# Side-chain changes in a nanobody designed against a META domain-containing protein

The site on this META domain-containing protein from Alphaproteobacteria poses a problem of mixed chemistry. Flexible, nonpolar methionines from a loop and a helix lie among threonines, amides and a glutamate, so a binder has to cover greasy surface while accommodating polar groups that would otherwise face water.

Target sequence: MQEGEWKVVSLGGQNVVTGSPATLLFSEDGQVSGNASCNRLVASYTVRGSEISITPGGTTMMMCPPELMEQEQKMMGLLQAVDTYRIDESGALVLGREAGKQIIARR

Starting nanobody (VHH): QVQLQESGGGLVEAGGSLRLSCLGSGLAFELMPMGWFRQAPGKEREFVASINLRSGITNYADSVKGRFTISRDNAKNTVYLQMSSLKPEDTAVYYCAGKTRRLRVVWGQGTQVTVSS

Folding the sequences together gives this model.
Amino acid sequence: MQEGEWKVVSLGGQNVVTGSPATLLFSEDGQVSGNASCNRLVASYTVRGSEISITPGGTTMMMCPPELMEQEQKMMGLLQAVDTYRIDESGALVLGREAGKQIIARR
Amino acid sequence: QVQLQESGGGLVEAGGSLRLSCLGSGLAFELMPMGWFRQAPGKEREFVASINLRSGITNYADSVKGRFTISRDNAKNTVYLQMSSLKPEDTAVYYCAGKTRRLRVVWGQGTQVTVSS
Repeated sequence: MQEGEWKVVSLGGQNVVTGSPATLLFSEDGQVSGNASCNRLVASYTVRGSEISITPGGTTMMMCPPELMEQEQKMMGLLQAVDTYRIDESGALVLGREAGKQIIARR
Repeated sequence: QVQLQESGGGLVEAGGSLRLSCLGSGLAFELMPMGWFRQAPGKEREFVASINLRSGITNYADSVKGRFTISRDNAKNTVYLQMSSLKPEDTAVYYCAGKTRRLRVVWGQGTQVTVSS
């Protein structure tokens, strides 16, 4: 999970918009950072086994095209609710237990 | 809690000018990045202009650069869009928007701008 930048491909069962800049990077020091679709984000995370908890830190504050702002609201909401993680057989990062509330990312 | 209301729309001839206003209510107005968006019939809503928390950094869509100016007056809780050299393709409903600290977007109800040839 902690090596390399993850490109977000799906949010809550829907593909990201074409050309989406959404990314996540999990550092060894317990920080997650990335592009939340419109703004940069920073947060802290803890992991115990397959359980993960993400605590929001901060974001930049800018306006973007409407589709990116809508995606951002969805991504931030899902990140706040993430409770588990796994790497699936294809090598994808799957955040969240419930299929309709997952973040799926690739590197 | 933040509510936005646009005004100043109307019918104007090509080449003319129009000034839109967006009046905000709520305690956090001066802390919000603000923007103008527009939606023409049959098209998706598109970005027009934005202005950051303090009257400094602005951004414009390429289609309006040099013709439109966004500004804000925090004492009056108002954001403006000064439009000049208007073209028929500028015809749209214009929306004011602000972004909260939780990145939720607050939209106004819109004001119609119609540019006749």

Every structure and outcome here reflects how a prediction model sees the interface, and none comes from an experiment. Residues are numbered sequentially along each chain, without an antibody numbering scheme. Each variant is made from, and compared with, the current lead, which is initially the starting design.

1. Arg101Lys, in CDR3, scores level with the starting design. The arginine only grazes target Thr59 and Met61, and the lysine only grazes Met61. Exchanging one positive side chain for another at the margin appears to matter little, and Arg101 stays.

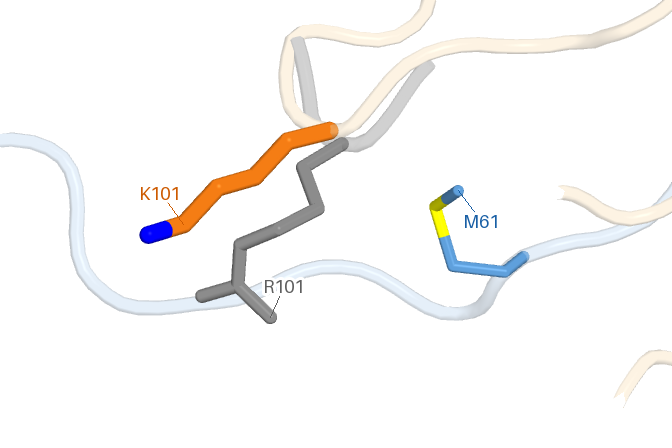
Arg101Lys beside target Met61, with the old side chain in gray, the new one in orange and the target in blue. In every panel, a dashed line is a polar contact in that particular model; the discussion ignores those that don't recur across predictions.

2. Met32Ala, in CDR1, gives a predicted gain and becomes the current lead. The methionine has no consistent contact with the target, whereas the alanine rests against target Met61, and binder Leu103 now reaches Met61 too. Removing a long side chain may let the binder's loops settle more closely around that residue.

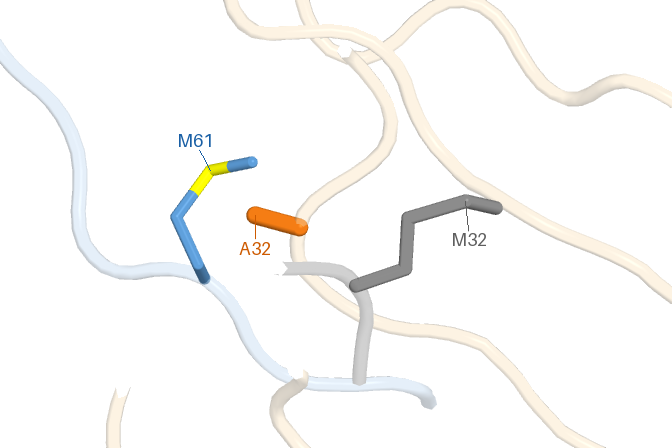
Met32Ala, shown with target Met61.

3. Leu103Arg, in CDR3, scores far below the current lead. The leucine lies against target Asn39, Thr59, Met61 and Glu72, but with arginine the model cannot place the binder with confidence. Although Glu72 offers an opposite charge, a long, charged side chain probably fits poorly in this partly nonpolar spot.

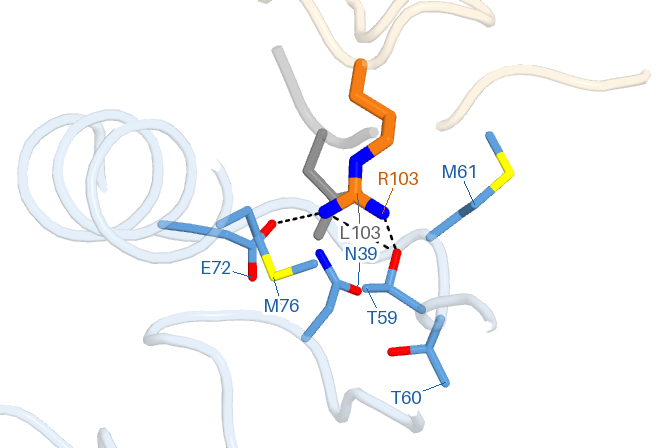
Leu103Arg among target Asn39, Thr59, Thr60, Met61, Glu72 and Met76.

4. Lys99Ala, also in CDR3, brings a large predicted loss. The lysine forms a salt bridge with target Glu72, donates a hydrogen bond to the Met62 backbone and lies along Met63 and Met69. The alanine variant has no reliable binding arrangement, plausibly because a methyl group replaces neither the charged tip nor the hydrocarbon stem.

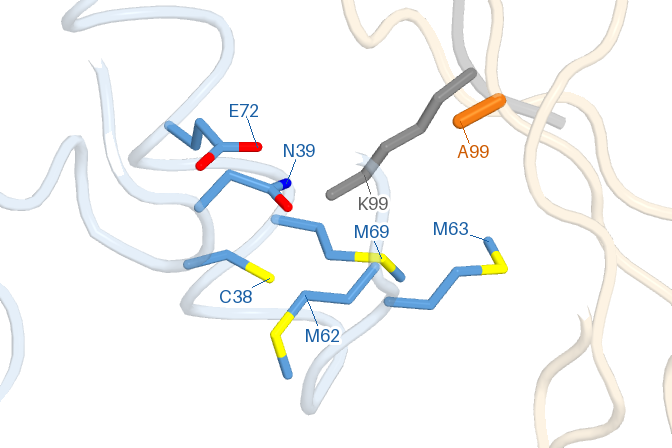
Lys99Ala with target Met62, Met63, Met69 and Glu72.

5. Leu103His comes out ahead in the prediction and is carried forward. The histidine keeps the leucine's contacts with target Asn39, Thr59, Met61 and Glu72, and adds hydrogen bonds to Thr59 and Glu72. Elsewhere, binder Lys99 shifts its packing from target Met63 to Met61, binder Trp107 gains target Pro66, and binder Val105 loses a backbone hydrogen bond to target Gln73. The gain likely comes from a ring that both fills the space and satisfies its polar neighbors.

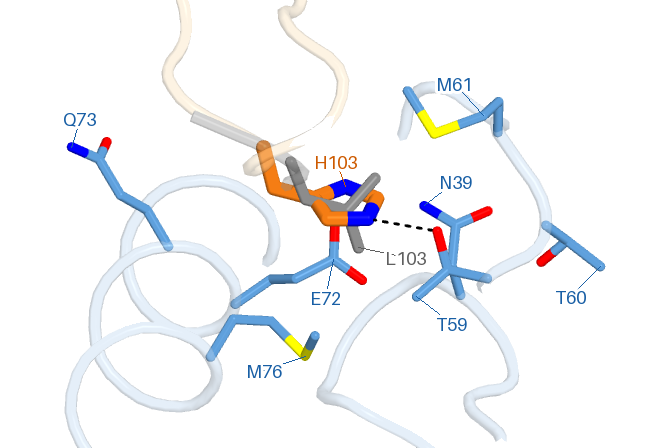
Leu103His amid target Asn39, Thr59, Met61, Glu72 and Met76.

6. With His103Asp, predicted affinity decreases sharply. The histidine's packing and its hydrogen bonds to target Thr59 and Glu72 give way to a complex that cannot be modelled confidently. Aspartate is shorter, normally lacks a side-chain hydrogen bond donor and would bring negative charge close to Glu72, any of which could contribute.

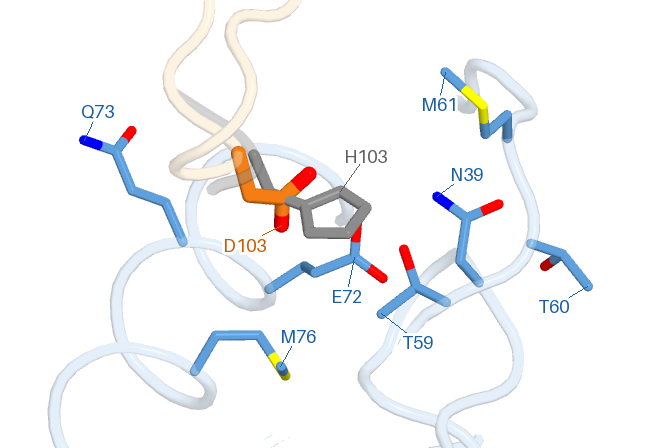
His103Asp amid target Asn39, Thr59, Met61, Glu72 and Met76.

7. Ser50Gly, in CDR2, falls far behind in the prediction. The serine sits against target Met63, which the glycine hardly reaches. Binder Phe47 and Lys99 pick up Met63, and binder Asn52 hydrogen bonds to the target Met61 backbone, but binder Arg45, Lys99 and His103 lose their packing with target Pro66, Met61 and Asn39, respectively. Glycine may leave a gap or loosen the backbone, though these mixed changes do not clearly explain so large a loss.

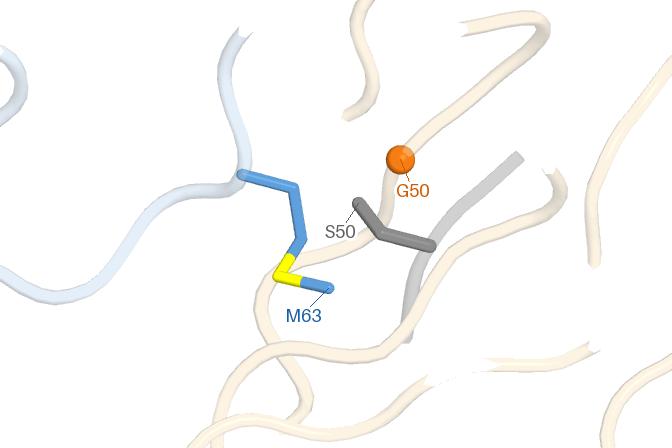
Ser50Gly next to target Met63.

8. Ala97Arg, at the base of CDR3, produces a large predicted loss. The alanine just brushes target Met63, and the arginine variant finds no dependable placement on the target. There is probably little room or chemical compensation for a bulky, charged group beside the target's methionines.

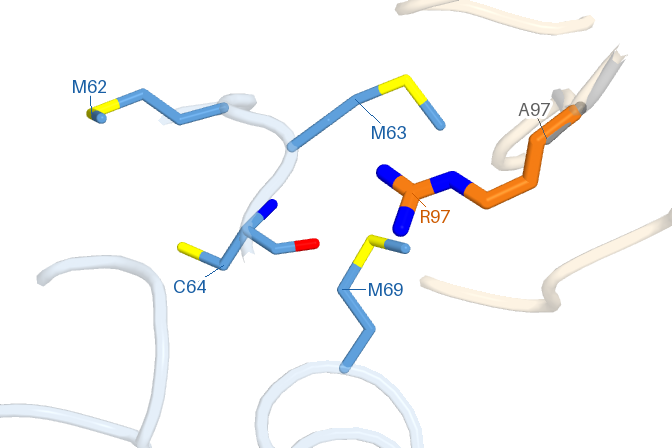
Ala97Arg laid onto the earlier design's pose, with target Met62, Met63, Cys64 and Met69.

9. Lys99Phe scores far below the current lead. The lysine contacts target Met61 and Met69 while bonding to the Met62 backbone and Glu72, and with phenylalanine the binding geometry becomes uncertain. An aromatic ring offers nonpolar surface but neither polar interaction. Together with the alanine result, this suggests that the lysine's charged amino group is important.

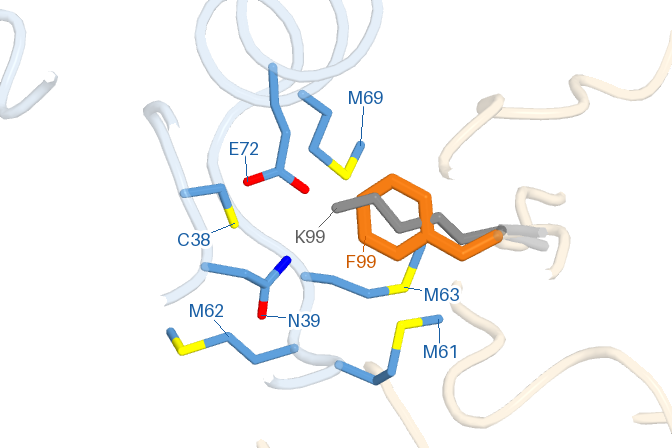
Lys99Phe with target Met61, Met62, Met63, Met69 and Glu72.

10. With Pro33Ile, in CDR1, predicted affinity increases greatly, and the variant becomes the current lead. The proline touches target Met61 and Met63, while the isoleucine covers Met62 as well. Binder Phe47 gains target Met63 and binder Val105 recovers its backbone hydrogen bond to target Gln73, although binder Lys99 gives up target Met61. A branched, aliphatic side chain seems well matched to this run of methionines, and replacing proline may also relax the binder's backbone.

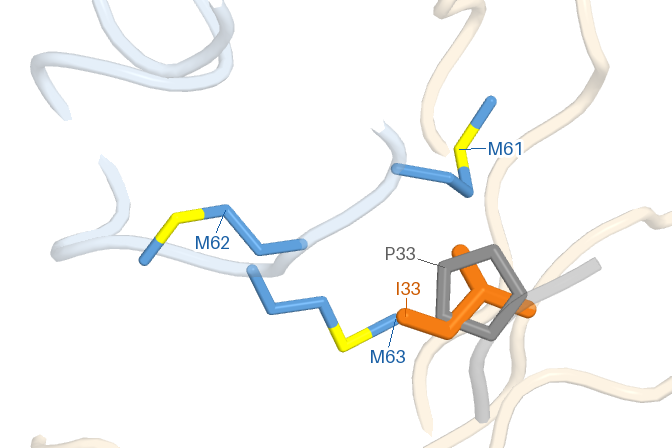
Pro33Ile alongside target Met61, Met62 and Met63.

11. Arg102Gly, in CDR3, leaves the prediction essentially unchanged and is not kept. The arginine skims target Met76 and Gln80, and the glycine skims only Met76. Since the whole side chain can go without evident cost, it probably contributes little.

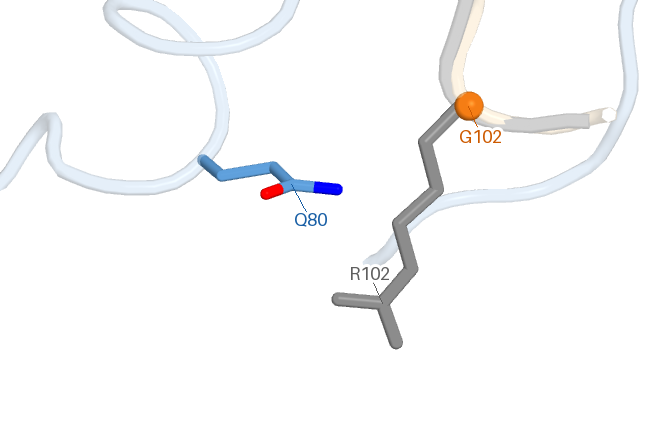
Arg102Gly, shown with target Gln80.

12. Ala97Ile scores about even with the current lead, so Ala97 remains. Where the alanine scarcely meets target Met63, the isoleucine packs against both Met63 and Met69. Binder Lys99 also gains Met63, but binder Ser50 loses it, and binder Arg45 loses target Pro66. The position appears to accept nonpolar bulk, with the new contacts perhaps offset by those displaced.

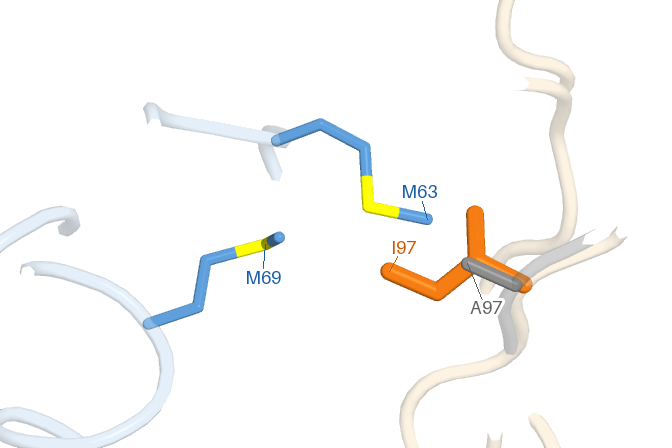
Ala97Ile beside target Met63 and Met69.

13. Asn52Asp, in CDR2, yields neither a predicted gain nor a loss, and the current lead stands. Both side chains make only glancing contact with target Met61. The added negative charge presumably stays exposed to water at the edge of the interface.

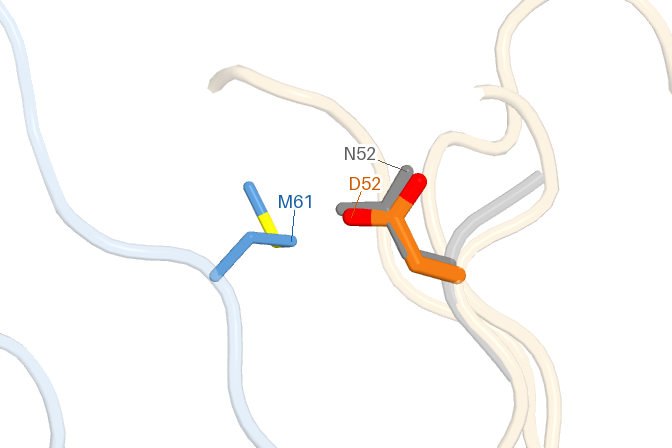
Asn52Asp near target Met61.

14. Ile33Tyr comes out far behind in the prediction. The isoleucine spans target Met61, Met62 and Met63, whereas the tyrosine retains only Met61, and binder Ala32 loses its own contact with that residue. The large, flat ring probably cannot follow the contour of the target loop and may hold CDR1 away from it.

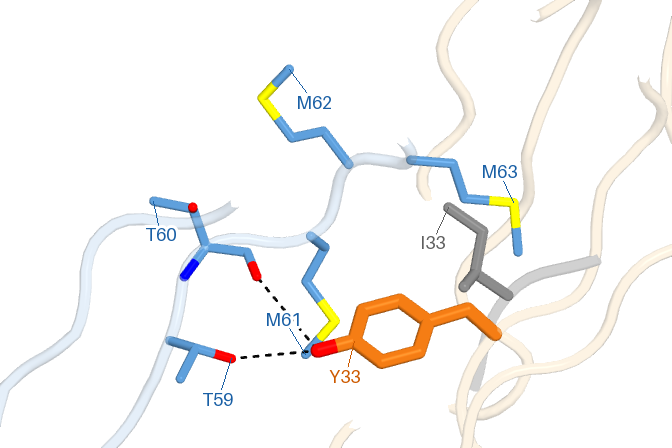
Ile33Tyr with target Thr59, Thr60, Met61, Met62 and Met63.

15. Ser50His scores on a par with the current lead and is not adopted. The histidine preserves the serine's contact with target Met63, adds Met62 and hydrogen bonds to the Met63 backbone. A larger side chain evidently fits in the model, but the contacts do not explain why the extra interactions bring no benefit.

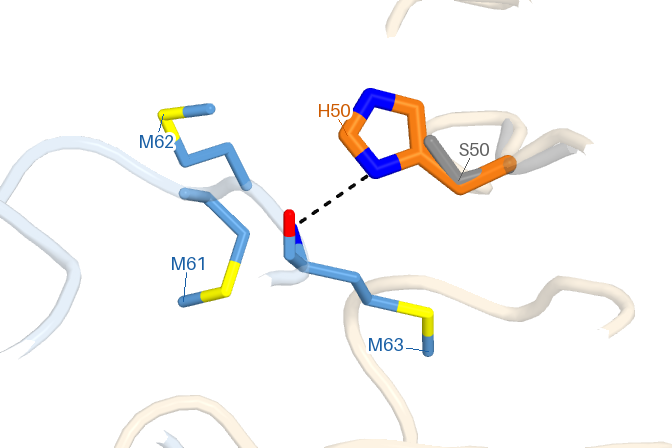
Ser50His alongside target Met61, Met62 and Met63.

16. With Arg102Lys, predicted affinity holds steady, and Arg102 stays. Faint contact with target Met76 and Gln80 becomes faint contact with Met76 alone. As with glycine at this position, the result points to a peripheral side chain.

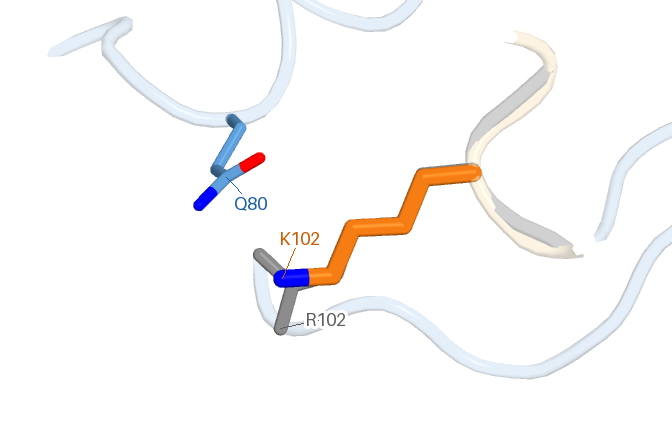
Arg102Lys, shown with target Gln80.

17. His103Gln roughly ties with the current lead, which keeps its histidine. That histidine packs against target Asn39, Thr59, Met61, Glu72 and Met76, with hydrogen bonds to Thr59 and Glu72. The glutamine instead hydrogen bonds to Asn39, Thr59 and the Thr60 backbone while lying against Met61, Glu72 and Met76, and binder Lys99 regains target Met63. A neutral amide of similar reach seems to serve equally well through a different set of bonds.

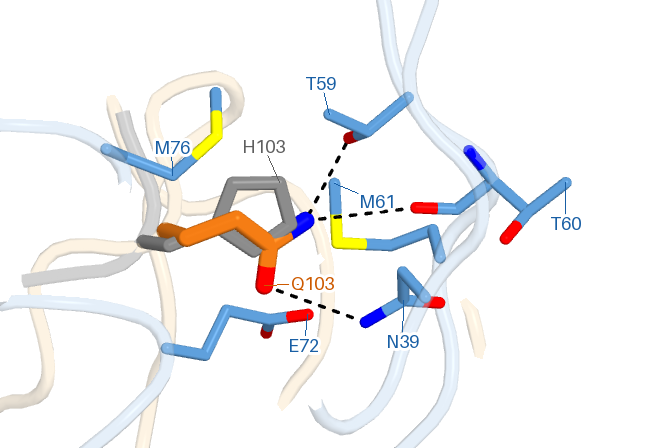
His103Gln among target Asn39, Thr59, Thr60, Met61, Glu72 and Met76.

The best design overall is variant 10, which combines Met32Ala, Pro33Ile and Leu103His. It scores far above the starting nanobody, and its interface is predicted with confidence.

Final sequence: QVQLQESGGGLVEAGGSLRLSCLGSGLAFELAIMGWFRQAPGKEREFVASINLRSGITNYADSVKGRFTISRDNAKNTVYLQMSSLKPEDTAVYYCAGKTRRHRVVWGQGTQVTVSS

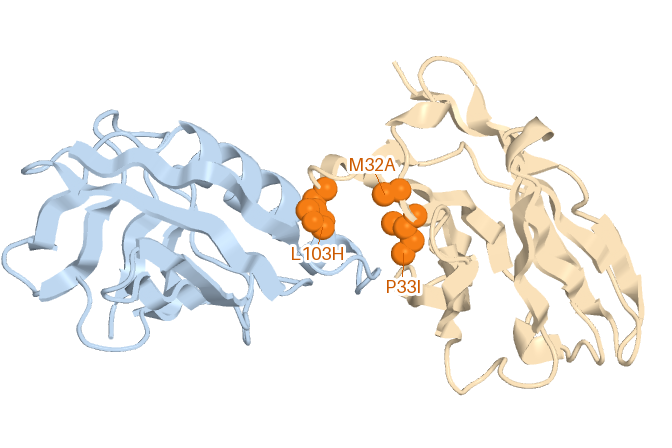
The final complex, with the target in pale blue, the binder in pale orange and the side chains that differ from the start as orange spheres.

The predictions favor a binder that covers the target's methionines with closely fitting side chains. Against the target loop from Met61 to Met63, they prefer a small residue at binder position 32 and branched, aliphatic isoleucine at 33, supported by Phe47 and by serine or histidine at 50. Binder Phe37, Arg45, Val105 and Trp107 together cover target Pro66 and Met69, though no variant tests them.

The favored polar anchors are lysine at binder position 99, linking target Glu72 to the Met62 backbone, and a largely uncharged, hydrogen-bonding residue at 103, either histidine or glutamine. Binder positions 52, 101 and 102 are indifferent to the mutations tried. The predictions disfavor arginine or aspartate at 103, nonpolar replacements for Lys99, arginine at 97, tyrosine at 33 and glycine at 50.